Researcher: The target is the ferrous iron transporter FeoA-like domain-containing protein from Coriobacteriia: MRMPQGPQMPAMPLSMVHAGDTVTVSRVKGAADVKRHLETLGFVEGSQVHVVTSGGGNIIVLVKGARFGLDAKVAKNVMVA

The starting antibody Fv, numbered sequentially along each chain, is: VH: QVQLQESGPGLVKPSETLSLTCTVSGFSVSESPVHWVRQAPGKGLEWLGVINGSGDTEYNTPFTSRLTISVDTSKNQFSLKLSSVTAADTAVYYCARNTSSDEGHWGQGTLVTVSS VL: EIVLTQSPDFQSVTPKEKVTITCRASQSVKKLIHWYQQKPDQSPKLLIKHSSELLSGIPSRFSGSGSGTDFTLTINSLEAEDAATYYCQQVYDIPNTFGQGTKLEIK

A model of the two together, with the target as the first chain:
């Protein structure tokens, strides 16, 4: 068994995360009302997000036990790591 | 085991296009995004961009007009092209797996020299 | 773009001494800093993720701390094999910028 070599987990937009992966919110971007809305849904820095499906310009995620469908443009405002 | 291996020509003439391949084994290009990073000789690390298995990309701002990162799922490979190169593009180029697990890996890197 | 500034750029150290390297971010990155070790002709090796989480297989003499804008990598008792260049990287936002590096060498 090979010893782990320095894994890398750089930030990227939530819209780029593959289905089946779980990531952590690093930063929420956008205008104040967009940020507030996303934060109300549970997209706060440090929260885990599980991607259930992605495709067709939409993604379905689990955040704090609730499922949400997000448009890819909205999901781009959520940086994950 | 997870491995990433960069490959390319080693030497590229100024004004031409630098082309590199990142060949992946131990995981599918559809499962994990890959980041590209370079390091000029004796210099620090510079993030170039990221690509996922669907071909979505984000590039570092100075490179948006010259950089293309792509994916070929049939070959389990990522590719990088950088156009209109100068001596400032001489660097070791790395591809690195983006993953939430501790098993992320960097490739060994490949040196590309831009010279007449 | 979030700029990371490391200090010092270079340090010559005696084995067994404590070494401290700092990384300052131009804005808060919370705890989302990674630390890498790079030896000549090698790819970077991740030592610490998220400011203070030591990776499996990394000697316990390495530790990290900090939050917000100020971060520290500490080597409590330097070994000869620790001579290398050390980089911080922020993983808070794209572009995922690196510090300029800190080179450690043995006296």
């Amino acid at each position: 068994m090979r010893m782990p070599q320095g894994p890398q987990m750089p930030a990227m937009p939530l819209s780029m995360v593959h289905a089946g992966d779980t990531v952590t919110v690093s930063r929420v971007k956008g205008a104040a009302d967009v940020k507030r809305h996303l934060e109300t849904l549970g997209f706060v820095e440090g929260s885990q997000v599980h991607v259930v499906t992605s495709g067709g310009g939409n993604i379905i995620v689990l955040v704090k036990g609730a499922r949400f469908g997000l448009d890819a443009k909205v999901a781009k405002n959520v940086m994950v790591a | 085991q997870v491995q990433l291996q960069e490959s390319g020509p080693g030497l590229v003439k100024p004004s031409e296009t630098l082309s590199l391949t990142c060949t992946v084994s131990g995981f599918s290009v559809s499962e994990s995004p890959v980041h590209w990073v370079r390091q000029a000789p004796g210099k620090g690390l510079e993030w170039l961009g990221v690509i996922n298995g669907s071909g979505d990309t984000e590039y570092n701002t100075p490179f948006t007009s010259r950089l293309t990162i792509s994916v070929d799922t049939s070959k389990n490979q990522f590719s990088l092209k950088l156009s209109s190169v100068t001596a400032a593009d001489t660097a070791v180029y790395y591809c690195a797996r983006n993953t939430s697990s501790d098993e992320g890996h960097w490739g060994q890197g490949t040196l590309v020299t831009v010279s007449s | 773009e979030i700029v990371l500034t490391q200090s010092p750029d270079f340090q010559s150290v005696t084995p067994k001494e404590k070494v401290t390297i700092t990384c300052r971010a131009s804005q808060s990155v919370k705890k989302l800093i990674h630390w890498y070790q790079q030896k000549p002709d090698q790819s970077p090796k991740l030592l610490i993720k998220h400011s203070s989480e030591l990776l499996s297989g990394i000697p316990s003499r390495f530790s990290g701390s900090g939050s917000g804008t100020d971060f520290t990598l500490t080597i409590n008792s330097l070994e000869a094999e620790d001579a290398a260049t050390y980089y911080c990287q922020q993983v808070y936002d794209i572009p995922n910028t690196f510090g300029q590096g800190t080179k450690l060498e043995i006296k």

Modeller: All structures and binding changes here are computed predictions, not measurements.

Researcher: The first round puts leucine in place of both heavy Pro33, which rests on target Met12, and heavy Asp56, which rests on target Met16. Is that predicted to strengthen or weaken binding?

Modeller: Predicted to weaken it, so the start remains the running best. Heavy Leu33 still meets target Met12, but heavy Leu56 only grazes target Ser15 and Met16, and the antibody shifts. The added bulk may fit poorly.

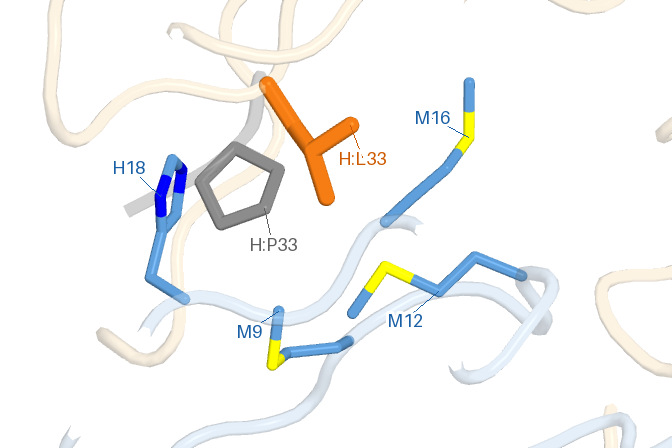
Leucine (orange) in place of heavy Pro33 (gray), with target Met9, Met12, Met16 and His18 in blue. These views use one predicted model apiece and draw its polar contacts as dashes; the text goes by what most predictions agree on, which may be fewer bonds.

Researcher: What's the binding outcome of leucine in place of both heavy Thr57, which brushes target Met16, and light Val91, which sits against target Pro10?

Modeller: A large predicted reduction, with no dependable bound structure. The space beside target Pro10 may be too tight for leucine, though either mutation could be responsible.

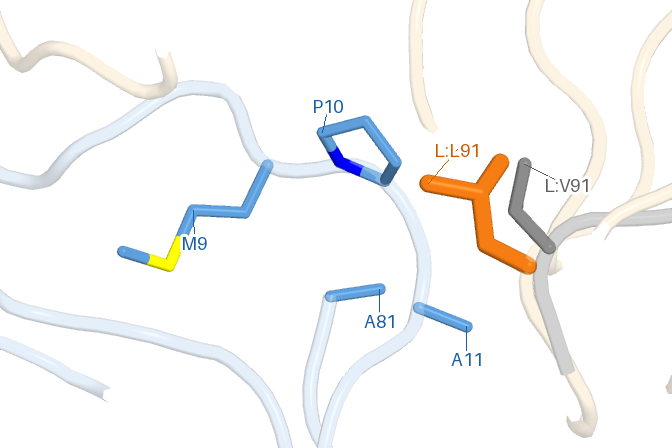
Leucine in place of light Val91, with target Pro10, Ala11 and Ala81.

Researcher: Next come isoleucine in place of heavy His35, which contacts target Pro10, and valine in place of heavy Ser101, which has no steady partner. Does the variant lose affinity?

Modeller: Yes, predicted affinity is lost. Its placement is uncertain, so I can only suggest that the histidine ring suits the proline better than a branched side chain does.

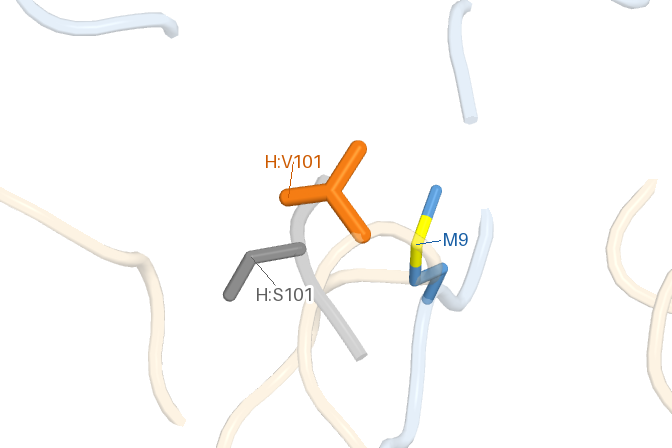
Valine in place of heavy Ser101, overlaid on the earlier pose, with target Met9.

Researcher: Take leucine in place of heavy Ile51, which skims target Met16, and valine in place of heavy His105, which makes no lasting contact. Is binding expected to strengthen or weaken?

Modeller: Expected to weaken. Both positions engage the target as little as before, and light Ile94 even gains contact with target Met79. The contacts don't explain this result.

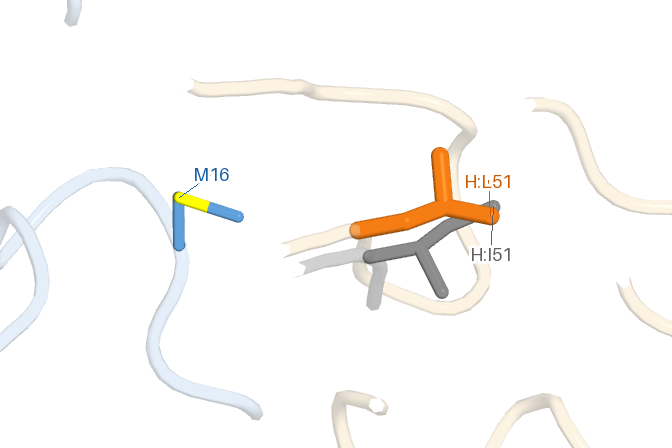
Leucine in place of heavy Ile51, with target Met16.

Researcher: Heavy Ser32 has no steady partner, while light Asp93 forms salt bridges with target Arg27 and Lys29 and touches Met79. What comes of threonine in place of Ser32 and leucine in place of Asp93?

Modeller: A large reduction in predicted binding, with no reliable pose. Leucine cannot pair with those positive side chains, which seems the likelier cause.

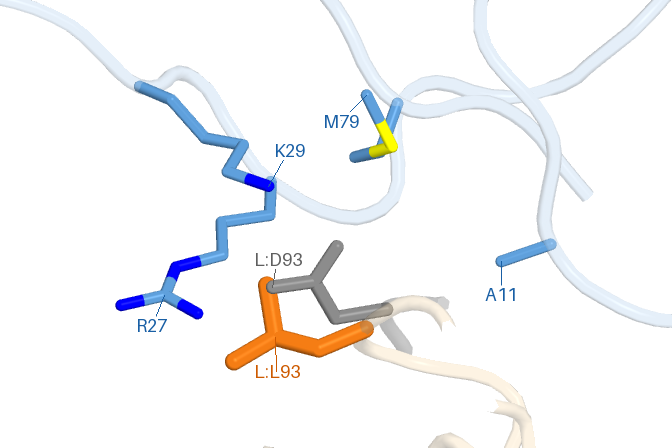
Leucine in place of light Asp93, overlaid on the earlier pose, with target Arg27, Lys29 and Met79.

Researcher: Is affinity lost with alanine in place of heavy Pro33, which lies on target Met12, and glycine in place of light Lys30, which forms a salt bridge with target Glu45?

Modeller: No, predicted affinity rises, and this becomes the running best. Heavy Ala33 keeps the Met12 contact, though the salt bridge disappears and heavy Asn52 leaves target His18. Smaller, less constrained residues may let the loops settle better, but the contacts show no clear cause.

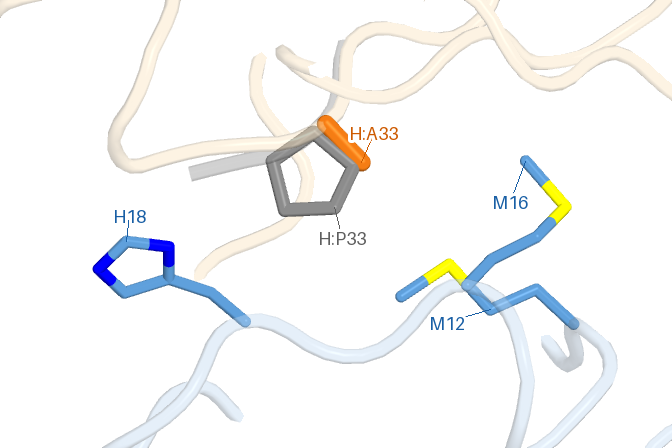
Alanine in place of heavy Pro33, with target Met12, Met16 and His18.

Researcher: On that design, arginine goes in place of heavy Glu31, which grazes target His18, and tyrosine in place of heavy Asp56, which leans on target Met16. Stronger or weaker?

Modeller: Predicted to be much weaker, with no trustworthy placement. Tyrosine may crowd the methionine, or the charge reversal may be unfavorable.

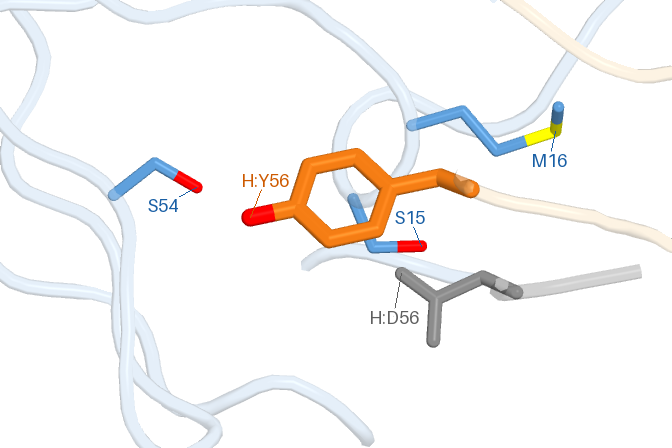
Tyrosine in place of heavy Asp56, with target Ser15, Met16 and Ser54.

Researcher: Heavy Ser100 skims target Gln5 through Gln8, and light Ile94 lies against target Pro13 and Met79. What's the outcome of threonine in place of Ser100 and proline in place of Ile94?

Modeller: A steep reduction in computed binding, and the complex is left uncertain. Proline could both reduce the hydrophobic contact and bend the loop carrying light Asp93.

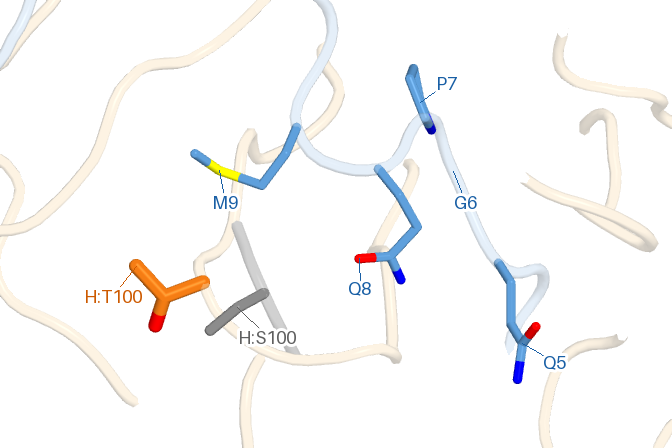
Threonine in place of heavy Ser100, with target Gln5 through Met9.

Researcher: Proline in place of light Ile94 now comes with glycine in place of heavy Asn98, which contacts target Met9. Does this variant lose affinity?

Modeller: Yes, predicted affinity falls sharply, again without a dependable structure. Suspicion falls on the shared proline, although it never appears alone.

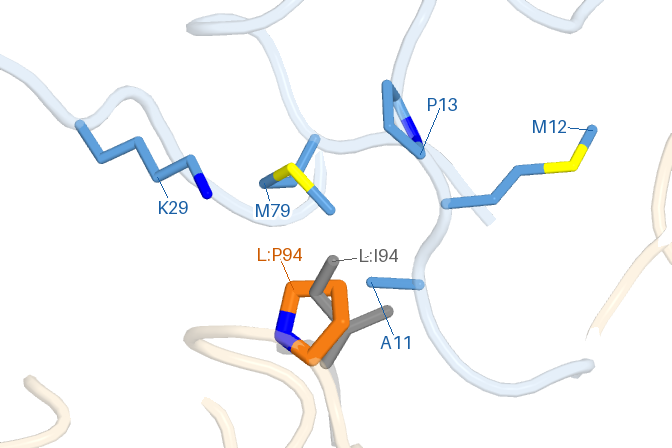
Proline in place of light Ile94, with target Met12, Pro13 and Met79.

Researcher: Light Val91 touches target Pro10. Light Tyr92 lies across target Ser26, Arg27 and Glu45, hydrogen bonding to the serine and glutamate. Do glycine in place of Val91 and asparagine in place of Tyr92 strengthen or weaken binding?

Modeller: They are predicted to weaken it greatly. The glycine only brushes target Ala11 and Ala81, the asparagine keeps just the backbone bond to target Ser26, and light Asp93 loses target Lys29. These smaller residues probably leave too much surface uncovered.

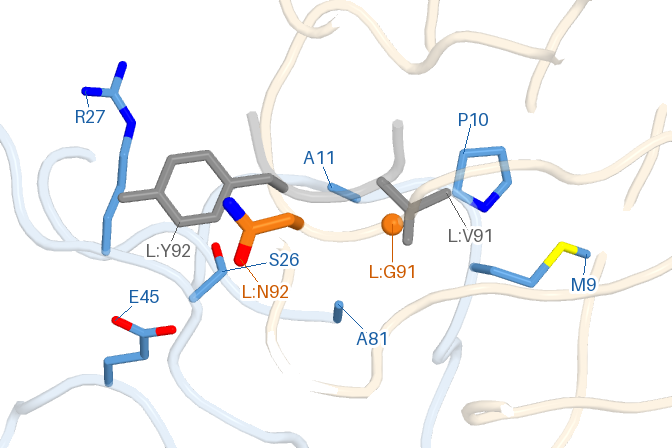
Glycine in place of light Val91 and asparagine in place of light Tyr92, with target Pro10, Ser26, Arg27 and Glu45.

Researcher: What follows from serine in place of heavy Val50, which meets target Met12 and Met16, and valine in place of light Ile94, which meets target Pro13 and Met79?

Modeller: A large drop in modelled binding. The serine scarcely reaches target Met16, and the valine retains only target Met79. The pose moves, and heavy Glu58 loses its salt bridge to target Lys76. Heavy Glu31 gains a backbone hydrogen bond to target His18, apparently too little to offset the lost hydrophobic packing.

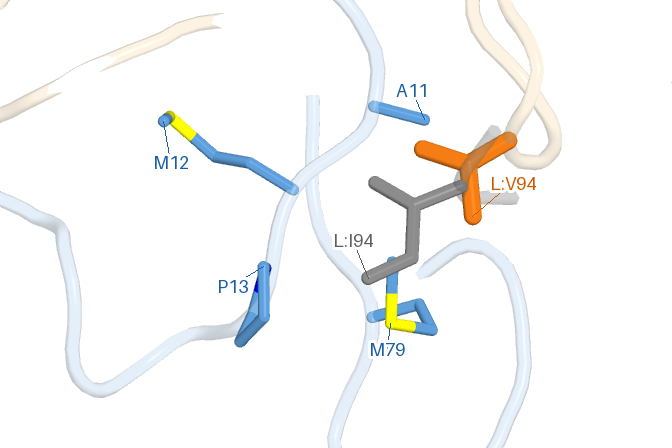
Valine in place of light Ile94, with target Met12, Pro13 and Met79.

Researcher: Now glycine goes in place of heavy Asp56, against target Met16, and arginine in place of light Leu32, against target Ser26. Is affinity lost?

Modeller: No, the variant gains predicted affinity and becomes the running best. The glycine hardly touches target Met16, but the arginine spans target Thr24, Ser26 and Glu45, forming a salt bridge with the last. Light Lys31 gains a backbone hydrogen bond to target Glu45 and light His50 reaches target Thr24 and Ala81, while light Tyr92 loses its hydrogen bonds. Broader coverage plausibly helps, though the glycine may contribute too.

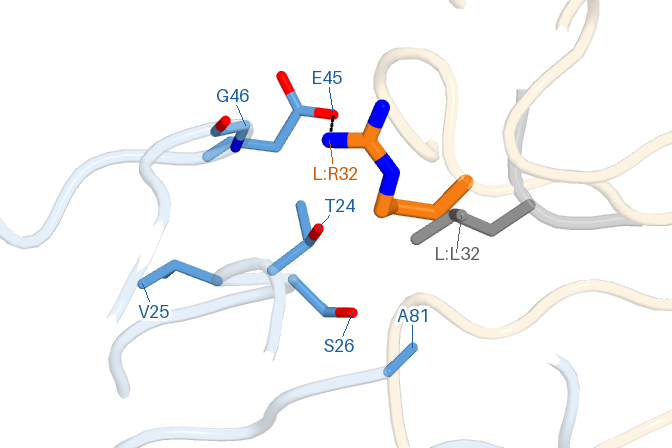
Arginine in place of light Leu32, with target Thr24, Ser26 and Glu45.

Researcher: From there, take phenylalanine in place of heavy Ala33, on target Met12, and glutamate in place of light Asp93, paired with target Arg27 and Lys29. Does binding strengthen or weaken?

Modeller: It is predicted to weaken greatly. The ring reaches target Met9, Met12, Met16 and His18, but heavy Val50 loses target Met12 and light His50 loses its packing. The glutamate pairs only with target Arg27. The ring may be making its contacts at its neighbors' expense.

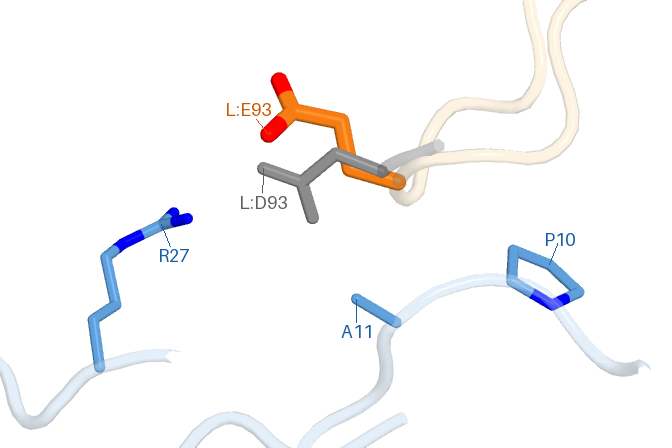
Glutamate in place of light Asp93, with the earlier binder overlaid on the new pose, beside target Pro10, Ala11 and Arg27.

Researcher: What's the outcome when glutamate in place of light Asp93 comes instead with tyrosine in place of light Leu55, which grazes target Gln8?

Modeller: A predicted reduction. The tyrosine finds target Pro4, but the glutamate again holds target Arg27 without Lys29. That suggests side-chain length matters here as well as charge.

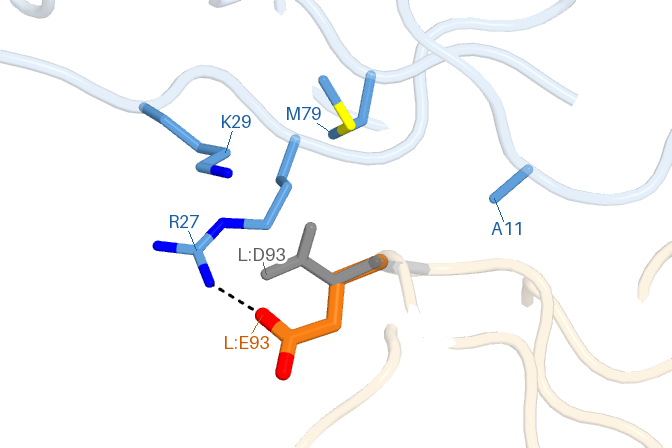
Glutamate in place of light Asp93, with target Arg27, Lys29 and Met79.

Researcher: Is affinity lost with histidine in place of light Lys49, a framework residue brushing target Gln8, and tyrosine in place of light Ile94, which rests on target Met79?

Modeller: Yes, the predicted loss is large, and no convincing pose emerges. Tyrosine may be too bulky for the isoleucine's space, although the framework mutation could also matter.

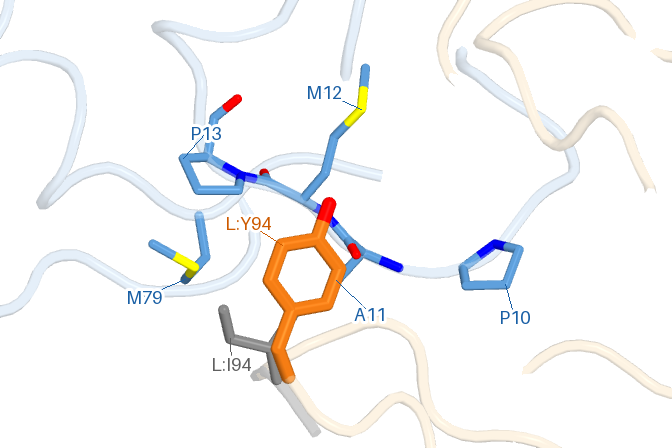
Tyrosine in place of light Ile94, overlaid on the earlier pose, with target Pro13 and Met79.

Researcher: Consider aspartate in place of light His50, which contacts target Thr24 and Ala81, and isoleucine in place of light Asp93, the partner of target Arg27 and Lys29. Stronger or weaker?

Modeller: Predicted to be far weaker, with the arrangement unresolved. Isoleucine cannot form the salt bridges, and an acid beside threonine and alanine is unlikely to compensate.

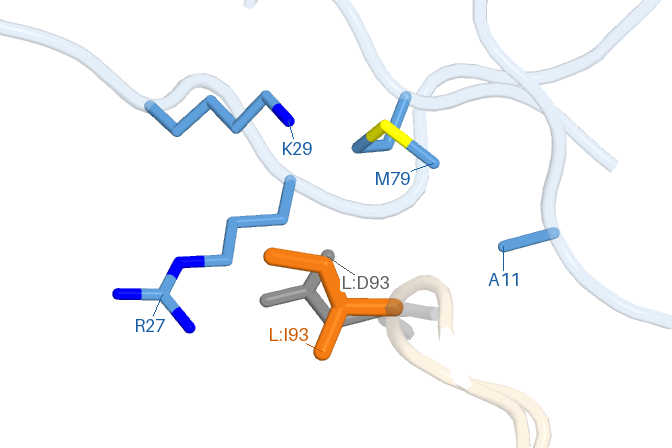
Isoleucine in place of light Asp93, with target Arg27, Lys29 and Met79.

Researcher: Heavy Asn52 touches target Met16 and hydrogen bonds to its backbone. What comes of isoleucine in place of Asn52, with valine in place of the salt-bridging light Asp93?

Modeller: A large reduction in expected binding, without a reliable structure. Each mutation removes a polar group that had a partner, so both may contribute.

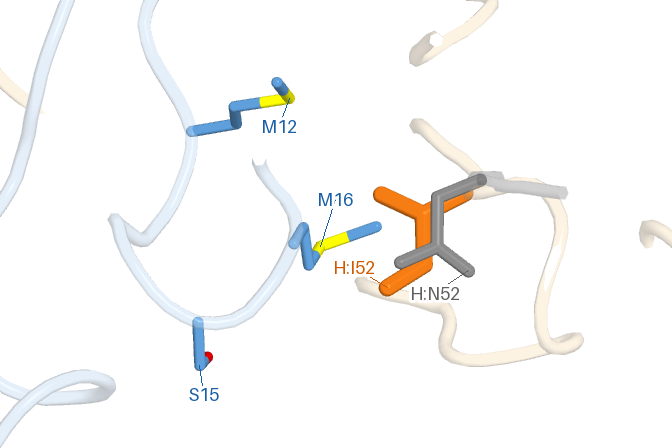
Isoleucine in place of heavy Asn52, overlaid on the earlier pose, with target Met12, Ser15 and Met16.

Researcher: Glutamate goes in place of heavy Ser54, which has no steady contact, and phenylalanine in place of light Arg32, which touches target Thr24 and Ser26 and pairs with Glu45. Does the variant lose affinity?

Modeller: No, it gains predicted affinity and becomes the running best. The glutamate merely grazes target Ser54 and Gly55, while the ring covers target Thr24, Val25, Ser26, Glu45 and Ala81. Light Tyr92 regains its backbone bond to target Ser26, though light Lys31 and His50 lose the contacts they had gained. Covering this patch may matter more than pairing with its charge, but neither mutation is seen alone.

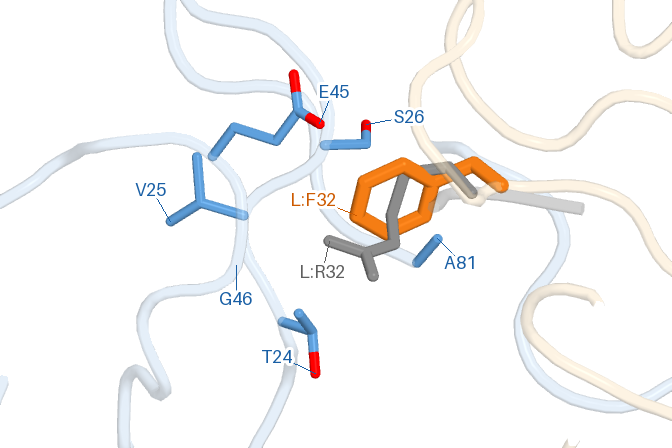
Phenylalanine in place of light Arg32, with target Thr24, Val25, Ser26, Glu45 and Ala81.

Researcher: Which design ranks highest overall?

Modeller: That one, which carries heavy Ala33, Glu54 and Gly56 with light Gly30 and Phe32. It is predicted to bind far better than the start, with a confidently modelled interface. Its sequence is: VH: QVQLQESGPGLVKPSETLSLTCTVSGFSVSESAVHWVRQAPGKGLEWLGVINGEGGTEYNTPFTSRLTISVDTSKNQFSLKLSSVTAADTAVYYCARNTSSDEGHWGQGTLVTVSS VL: EIVLTQSPDFQSVTPKEKVTITCRASQSVGKFIHWYQQKPDQSPKLLIKHSSELLSGIPSRFSGSGSGTDFTLTINSLEAEDAATYYCQQVYDIPNTFGQGTKLEIK

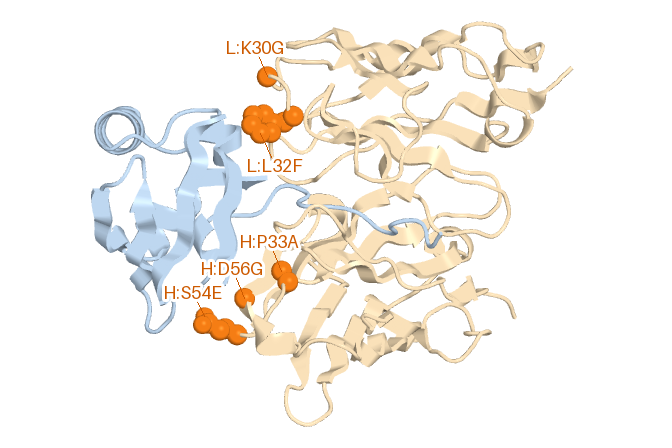
The whole final complex, with the target pale blue, the binder pale orange and the side chains that differ from the start as orange spheres.

Researcher: What does this target want from a binder?

Modeller: The mutations come in pairs, so preferences at single positions are inferences. On the light chain, the predictions favor Asp93, a short acid that reaches target Arg27 and Lys29. Around it they favor medium-sized hydrophobic residues, Val91 on target Pro10 and Ile94 on target Met79, and the aromatic Tyr92 over target Ser26 and Arg27. Light position 32 appears to suit a large side chain, with phenylalanine covering the target strand from Thr24 to Ser26 in the best design. Light Asn96, never varied, hydrogen bonds to the backbone of target Ala11.

On the heavy chain, they favor small residues at 33 and 56, hydrophobic Val50 against target Met12 and Met16, and polar Asn52 bonding to the latter's backbone. Heavy His35 on target Pro10 and heavy Asn98 on target Met9 also seem worth keeping.

The predictions argue against bulk at heavy 33 or 56, resizing light 91 or 94, proline at light 94, and replacing light Asp93 with a hydrophobic residue or even the longer glutamate.